# Shaping a helical minibinder against a DUF2478 protein

The surface covered on the target, a DUF2478 domain-containing protein from Chloroflexota, consisted of a helix and neighbouring strands rich in leucines and aromatic residues, bordered by loops carrying aspartates. The binder was a 64-residue chain with two helices.

Target: MPPHNAPLGRSVNSPGSTPASFISPKRLQPGLTLVSGPRGAGKTLWCLELARQARGLGLEARGLVSPAVIENGFKTGIDLLDLASGERRRLAVRRKATEAGSPATPDWRMSAETLRWGNAILENLKSCDLFILDELGPLEFQGGLGLTAGLGFVDSHRDLPLFVVIRPSLLEAACQRWPWALIFDLAAQPQ

Starting binder: MSMYERLIRRLRRRIRRLRRRRRRSSSSSSSSAEAALRERVAASDLFILRQLLRAAQRRAARRR

The two are predicted to dock like this:
């Protein structure tokens, strides 16, 4: 499928259902899955479970995951976890009320050092069996900053199983960039 | 037969078993809220297994 202004990739009505309107012969091959859902849908836990199962089968799962830091019931920070090494560094802390925000990250003060570290990991990643990136967000799509090496990795690896967390508000932008992507919505039809 | 070919067969069996279980579970009398949750979890598990299968198949093909 040529990469141009193709229509938004079709979503799967529920996790694991056959995406009949989206499937072509090439969709049965390794490719890009956009993992989406509202805040709290379990996107990070889903990514960690995929990595855990892959590792248990002897498959190499690589990439970065962004676990929340919870203190006394409140999210106070965001970490960045390197799946290869298990190293975890602070990616973001909540801005103080007096601190000016940015349009892409109004509530979070991002660590430039941790972003450089994450980008270096992605830039040096040579091969894997599955690639997991949680999350590409407004910093990358609207700001042109953040984990930009992740955008490049996805652009250049169509034959690899790729799993990228994208919030619902950014799905249109993500599908314009990667029109071949499959959308997997973790908040499939509730009760 | 390579170790990845054995893994592929195992994953295919797991996928078939999970699909049969989903069909039986969806026809059982359960509360609709509990049934919806179980179906969502099962669908997510099935999707993960399919992705693991694709990764294993790709690895096996590259080793030839």
């Amino acid at each position: 499928m040529p990469p141009h202004n193709a229509p938004l990739g079709r979503s799967v009505n529920s996790p694991g259902s056959t995406p009949a309107s989206f499937i072509s012969p090439k969709r049965l091959q390794p490719g890009l899955t956009l993992v989406s859902g509202p805040r709290g849908a379990g996107k990070t836990l889903w990514c960690l479970e995929l990595a855990r199962q892959a590792r248990g089968l002897g498959l190499e799962a690589r990439g970065l995951v962004s676990p929340a830091v919870i203190e006394n019931g409140f999210k106070t920070g965001i970490d960045l976890l390197d799946l290869a090494s298990g190293e975890r560094r602070r990616l973001a802390v909540r801005r103080k009320a007096t601190e000016a925000g940015s349009p892409a990250t109004p509530d979070w003060r991002m660590s430039a050092e941790t972003l450089r570290w994450g980008n270096a990991i992605l830039e040096n990643l040579k091969s894997c069996d599955l690639f997991i990136l949680d999350e590409l967000g407004p910093l990358e799509f609207q700001g042109g900053l953040g984990l930009t090496a992740g955008l490049g990795f996805v652009d250049s690896h169509r034959d690899l199983p790729l799993f990228v967390v994208i919030r619902p508000s950014l799905l249109e932008a993500a599908c314009q960039r990667w029109p071949w992507a499959l959308i997997f919505d973790l908040a499939a039809q509730p009760q | 037969m390579s170790m990845y070919e054995r893994l592929i067969r195992r994953l295919r069996r797991r996928i078939r078993r999970l699909r049969r279980r989903r069909r039986r579970s969806s026809s059982s009398s359960s509360s609709s809220a509990e049934a919806a949750l179980r179906e969502r979890v099962a669908a997510s598990d099935l999707f993960i297994l399919r992705q693991l299968l694709r990764a294993a198949q790709r690895r096996a093909a590259r080793r030839r």

All structures and effects on binding here were computational predictions, not measurements. Each round changed the template, meaning the best design so far, beginning with the starting binder.

## Helix 2 along the target's strands and loops

Round 1 tried A43I/F47Y/R59H, and predicted affinity fell sharply. Binder Phe47 had rested against target Thr33, Trp46 and Phe184, binder Arg59 had paired with target Asp129, and binder Ala43 had no steady partner. The variant could not be placed reliably. Burying a hydroxyl or losing the salt bridge could each have been responsible.

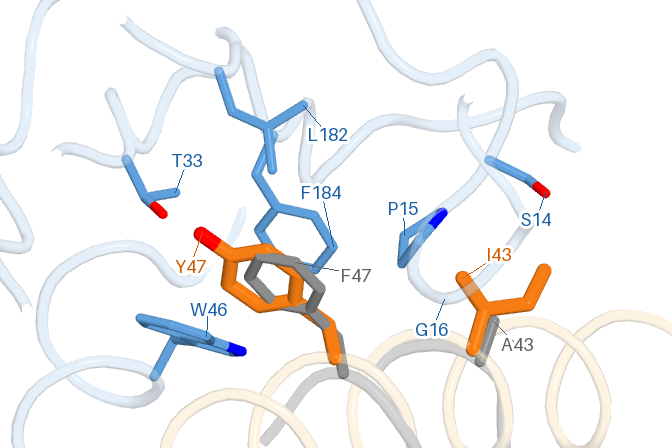
F47Y and A43I overlaid on the template's pose, with old side chains gray, new ones orange, and target residues including Thr33, Trp46 and Phe184 blue. Each close-up shows one of several predicted models, with close polar atoms joined by dashes; the discussion ignores those that don't recur across predictions.

In round 2, R50S/Q51T/A56V was expected to be a much weaker binder. Binder Thr51 kept glutamine's contact with target Phe163, Ser50 grazed target Leu28, and Val56 pressed closer to target Leu59. However, the binder shifted, and its Ala55 left target Asp129 and Leu130. The new beta-branched residues, which suit helices poorly, may have disturbed the fit.

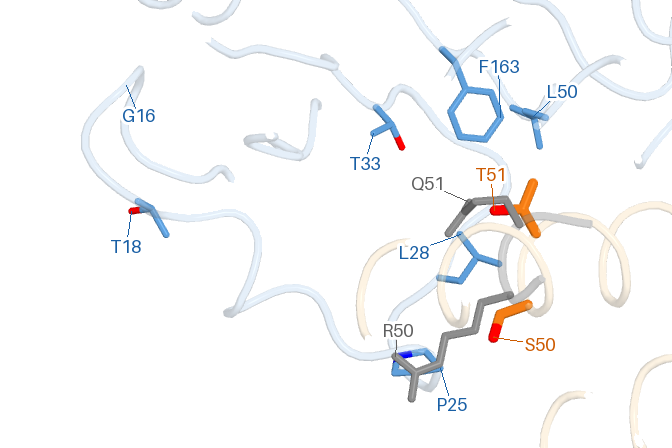
Q51T and R50S near target Leu28, Thr33, Leu50 and Phe163.

Round 3's L46F/Q51V/R58E was expected to hurt badly. Binder Leu46 had lacked a steady contact and Gln51 had touched target Phe163, while binder Arg58 had formed a salt bridge and a backbone hydrogen bond with target Asp159. No dependable complex emerged, plausibly because glutamate put a negative charge beside that aspartate.

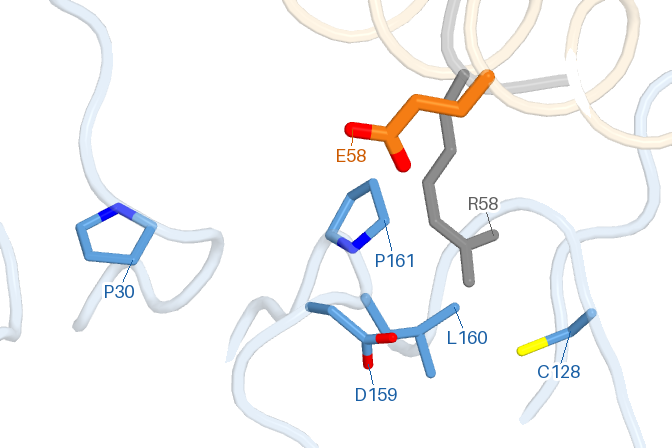
R58E beside target Asp159, Leu160 and Pro161.

## The target helix and its surroundings

With L7F/L52K in round 4, predicted affinity fell steeply. Binder Leu7, on helix 1, had touched target Leu57, and binder Leu52 had nestled among target Leu50, Gln53, Ala54 and Leu57. The variant found no convincing position. Burying lysine's charge in that largely nonpolar patch seemed the likelier problem, though the phenylalanine was not tested separately.

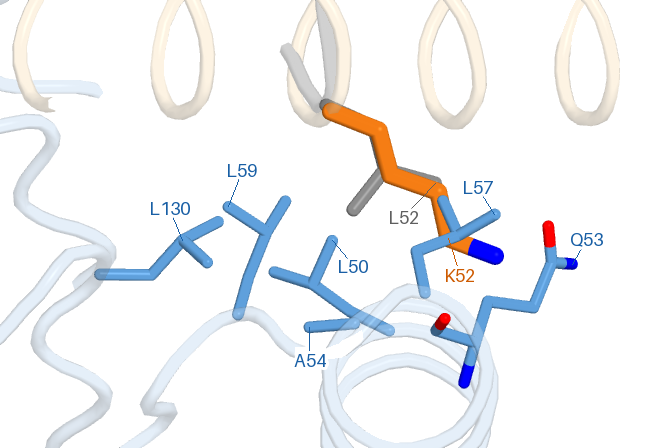
L52K overlaid on the template's pose, near target Leu50, Gln53, Ala54 and Leu57.

With I48L/A55I in round 5, predicted affinity rose, and this variant became the template. Binder Leu48 kept target Trp46 and Glu49 and added Leu50. Binder Ala55 had reached only target Asp129 and Leu130, whereas isoleucine also reached Leu59, Pro161 and Phe163. Elsewhere, binder Arg14 gained a hydrogen bond to target Gln53, and binder Ser44 now bonded to target Trp46 through its backbone. Fuller hydrophobic packing probably helped, with the credit belonging to the pair.

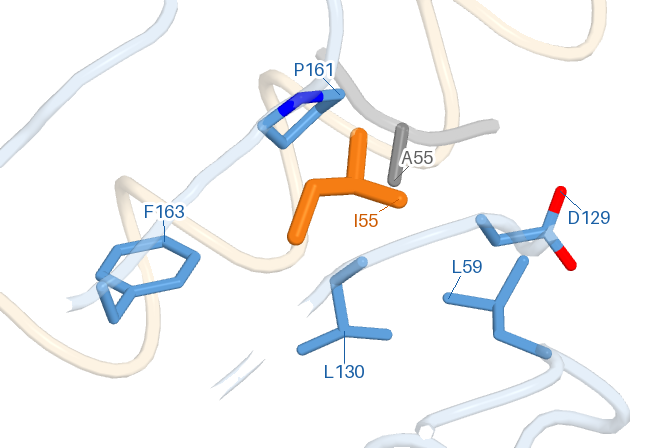
A55I among target Leu59, Asp129, Leu130, Pro161 and Phe163.

Round 6 introduced F47A/L52V/R54G, which was expected to hurt severely. The changes removed the binder's ring from target Trp46 and Phe184, shortened the leucine facing the target helix, and replaced an arginine that had contacted target Gln29 and Pro30. No reliable binding mode remained. Lost nonpolar surface was a likely cause, and glycine may also have loosened helix 2.

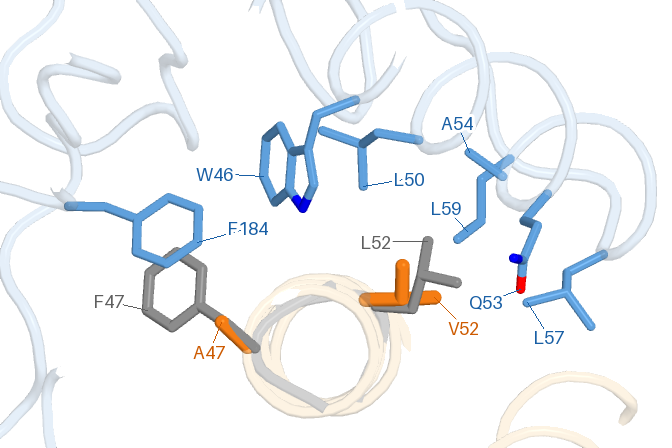
L52V and F47A overlaid on the template's pose, near target Trp46, Leu50, Leu57 and Phe184.

The round 7 variant, R14K/L52Y, was expected to be a far weaker binder. Its placement was too uncertain to read new contacts. Tyrosine may have been too bulky or polar for the space between target Leu50 and Leu57, and lysine may not have reproduced binder Arg14's hydrogen bond to target Gln53.

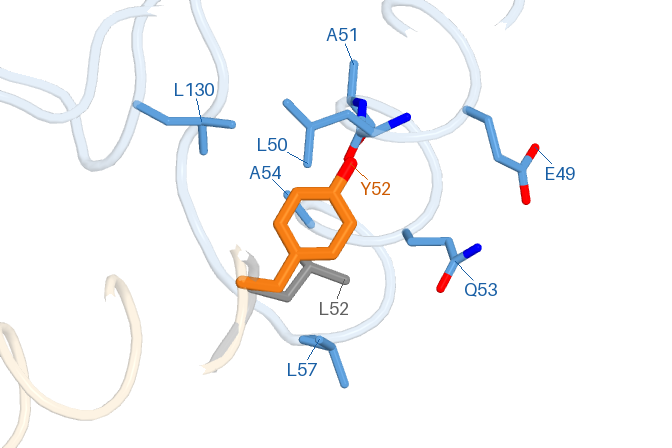
L52Y overlaid on the template's pose, near target Leu50, Gln53, Ala54 and Leu57.

Round 8 tested R22V/A43V, and predicted affinity stayed about level, so the template stood. Binder position 22 lost a faint contact with target Gln191, while position 43 gained an equally faint one with target Pro190. Such glancing encounters with the target's tail apparently mattered little.

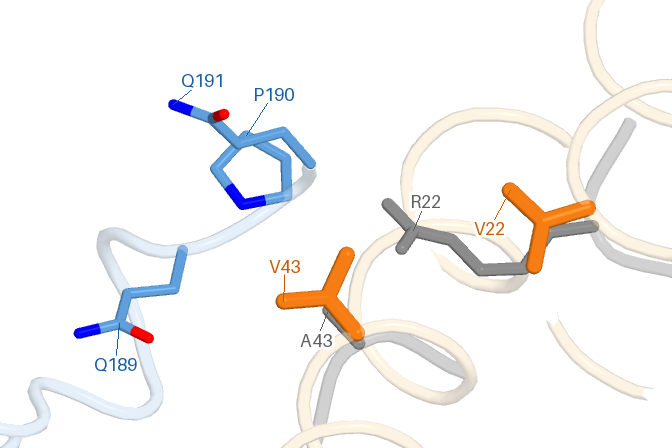
A43V and R22V near target Gln189, Pro190 and Gln191.

In round 9, L52K/R59N lowered predicted affinity greatly. Lysine again replaced the leucine facing the target helix, and neutral asparagine could not preserve binder Arg59's salt bridge to target Asp129. The complex was left undefined, echoing round 4, although either change could have contributed.

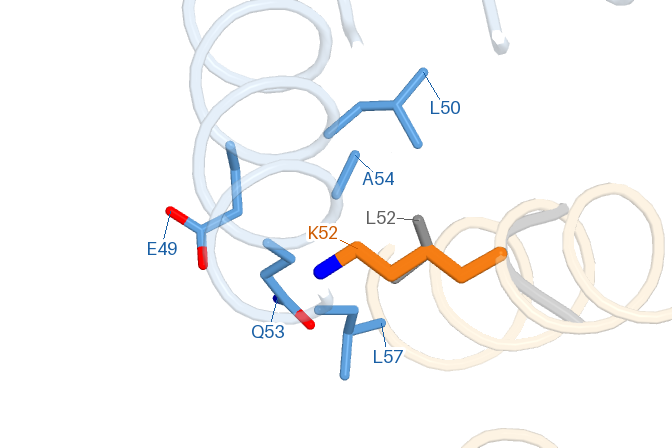
L52K overlaid on the template's pose, beside target Glu49, Leu50, Gln53, Ala54 and Leu57.

## The rim and the patch around target Trp46

In round 10, L7H/S26R/A36Q was expected to be a stronger binder, and it became the template. Binder His7 still lay against target Leu57 but also hydrogen-bonded to its backbone, which leucine's side chain could not do. Of the previously unengaged binder positions, Arg26 bonded to target Gln191 and Gln36 brushed target Gln189. Binder Tyr4 also gained a bond to the backbone of target Gly58. Together, these polar contacts may have secured the rim.

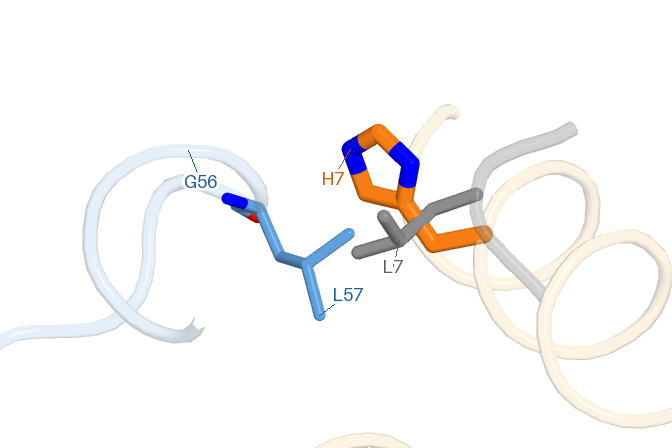
L7H beside target Gly56 and Leu57.

Round 11's S44A/R54A left predicted affinity essentially unchanged and was not kept. Binder residue 44 bonded to target Trp46 through its backbone, so alanine served equally well. Binder Arg54 had only skimmed target Gln29, and its replacement settled against target Pro30. Neither original side chain appeared essential.

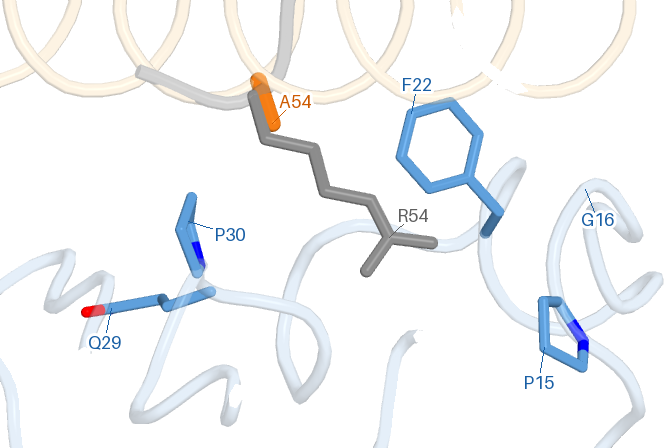
R54A near target Phe22, Gln29 and Pro30.

Round 12 brought R40I/L48R/A61M, and predicted affinity plunged. Binder Arg40 had leaned on target Ala187, binder Ala61 had no steady partner, and binder Leu48 had covered target Trp46, Glu49 and Leu50. No trustworthy arrangement was found. Arginine at 48 probably suited that hydrophobic contact poorly, even with a glutamate nearby.

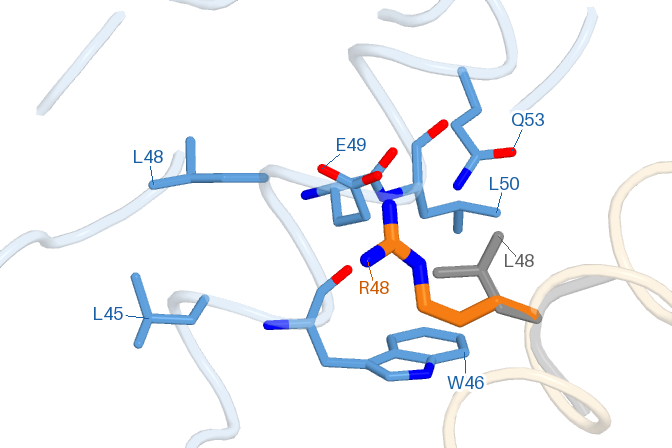
L48R overlaid on the template's pose, near target Trp46, Glu49 and Leu50.

Round 13 combined H7V/F47V/R58Y, which was expected to hurt considerably. Binder Val7 lacked histidine's hydrogen bond, and Val47 kept target Phe184 but lost Thr33 and Trp46. Binder Tyr58 retained the bond to target Asp159's backbone, though without a positive charge. The binder shifted, gaining contacts with target Asp129 and Gln53 but losing hydrogen bonds to target Gly58 and Trp46. The missing ring at 47 was one plausible cause.

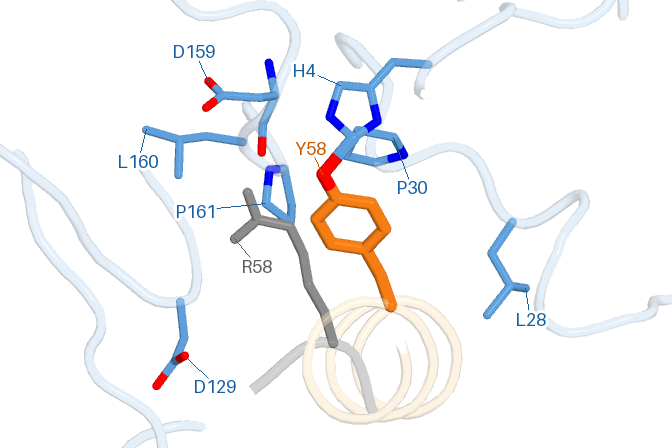
R58Y near target Leu28, Pro30, Asp159 and Pro161.

## The pocket beside target Asp129 and Pro161

Under L48I/I55A in round 14, predicted affinity fell heavily. This undid round 5, withdrawing the side chains that had reached target Leu50, Leu59, Pro161 and Phe163, and the binder no longer docked convincingly. That supported the pair's importance, but the contacts did not explain the severity, since the starting binder had docked with these same residues.

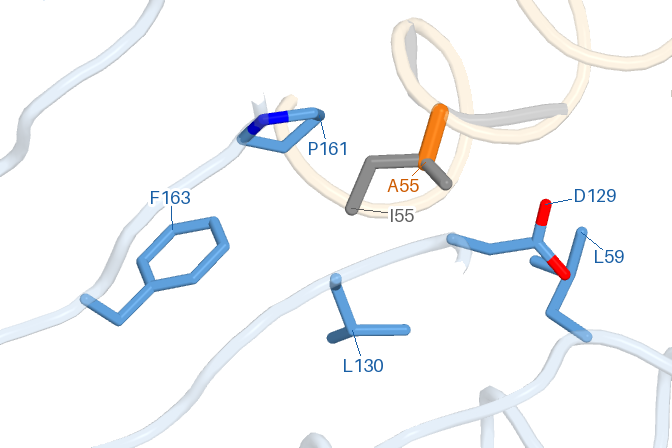
I55A overlaid on the template's pose, among target Leu59, Leu130, Pro161 and Phe163.

Round 15's R50Q/R58K was expected to make little difference, and the template was retained. Binder Gln50 only grazed target Pro19. Binder Lys58 stayed on target Pro161 but lost Leu28 and the bond to Asp159's backbone, while binder Arg62 gained a salt bridge to target Asp129. The conserved charge or the new bridge may have cushioned those losses.

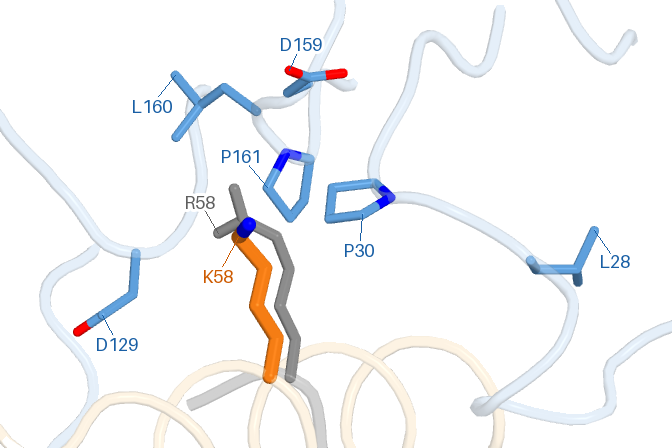
R58K near target Leu28, Asp129, Asp159 and Pro161.

In round 16, S44F/I55V was expected to be a much weaker binder. It adopted a different pose: binder Phe44 left target Trp46 for Leu28, Leu50, Gln53, Ala54 and Leu57, and binder Val55 moved out of the pocket to target Phe184, Asp185, Ala188 and Gln189. A large ring may not have fitted where serine had sat, and valine may have filled the pocket less well.

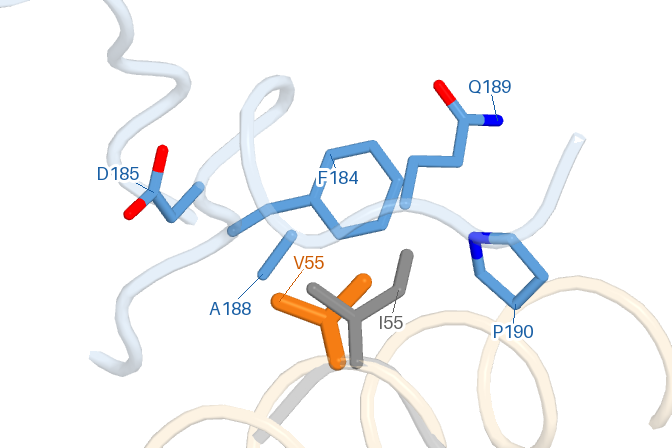
I55V with the two binders overlaid, near target Phe184, Asp185, Ala188 and Gln189.

Round 17 tried R19Q/S44G/R59K, and predicted affinity held roughly steady, leaving the template in place. Binder position 19 remained unengaged, and Gly44 kept the backbone bond to target Trp46. Binder Lys59 preserved both the packing against target Leu59 and the salt bridge to target Asp129, suggesting that either long cation would do. Binder His7 lost its hydrogen bond without an evident penalty.

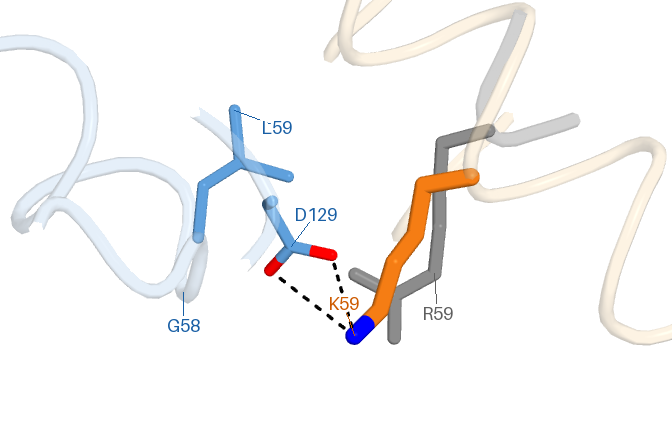
R59K beside target Gly58, Leu59 and Asp129.

Round 18 paired R14V/R59L, and predicted affinity fell a long way. Valine could not hydrogen-bond to target Gln53 as arginine had, nor could leucine pair with target Asp129's charge. The variant had no credible placement, suggesting that at least one of those polar interactions mattered.

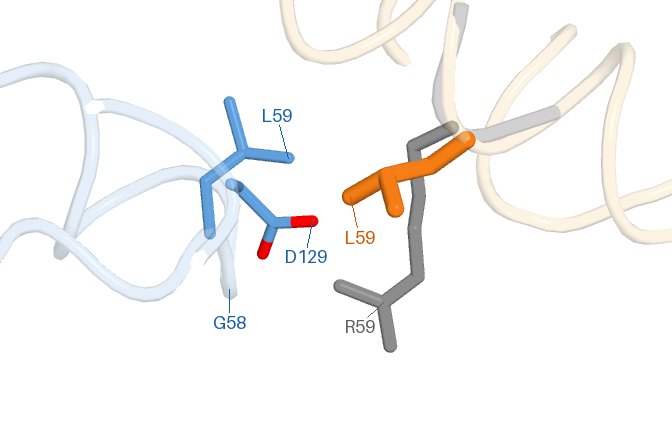
R59L overlaid on the template's pose, beside target Gly58, Leu59 and Asp129.

## The interface as a whole

The best design was the round 10 template, which carried L7H/S26R/A36Q/I48L/A55I. Its interface was confidently modelled, and it was expected to be a stronger binder than the starting design.

Final binder: MSMYERHIRRLRRRIRRLRRRRRRSRSSSSSSAEAQLRERVAASDLFLLRQLLRIAQRRAARRR

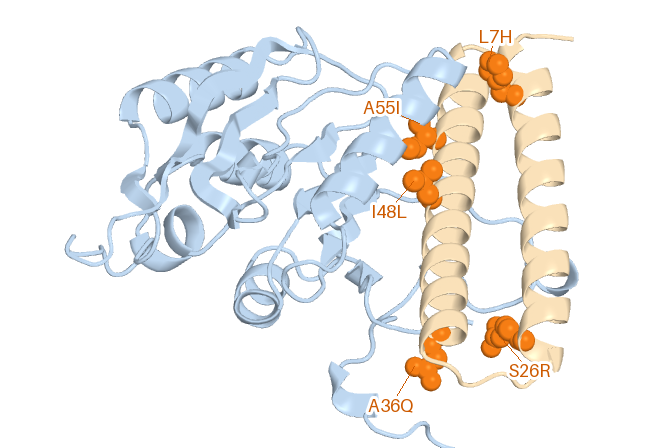
The whole final complex, with the target pale blue, the binder pale orange, and side chains that differ from the start as orange spheres.

The predictions favored a closely fitted hydrophobic stripe on binder helix 2: Phe47 against target Trp46 and Phe184, Leu48 and Leu52 along the target helix, and Ile55 in the pocket lined by target Leu59, Leu130, Pro161 and Phe163. Binder Gln51 also lay on target Phe163, and both variants replacing it fared poorly. Because changes always came in groups, these preferences for individual positions remained inferences.

Around that stripe, the predictions favored arginine or lysine at binder positions 58 and 59, facing target Asp159 and Asp129, and a small residue such as serine, alanine or glycine at binder position 44. Hydrogen-bonding side chains on helix 1, namely Tyr4, His7, Arg14 and Arg26, appeared to suit the rim. On the binder, the changes to avoid were charge at 48 or 52, a smaller or bulkier residue at 52, shrinking 47 or 55, bulk at 44, and loss of positive charge at 58 or 59.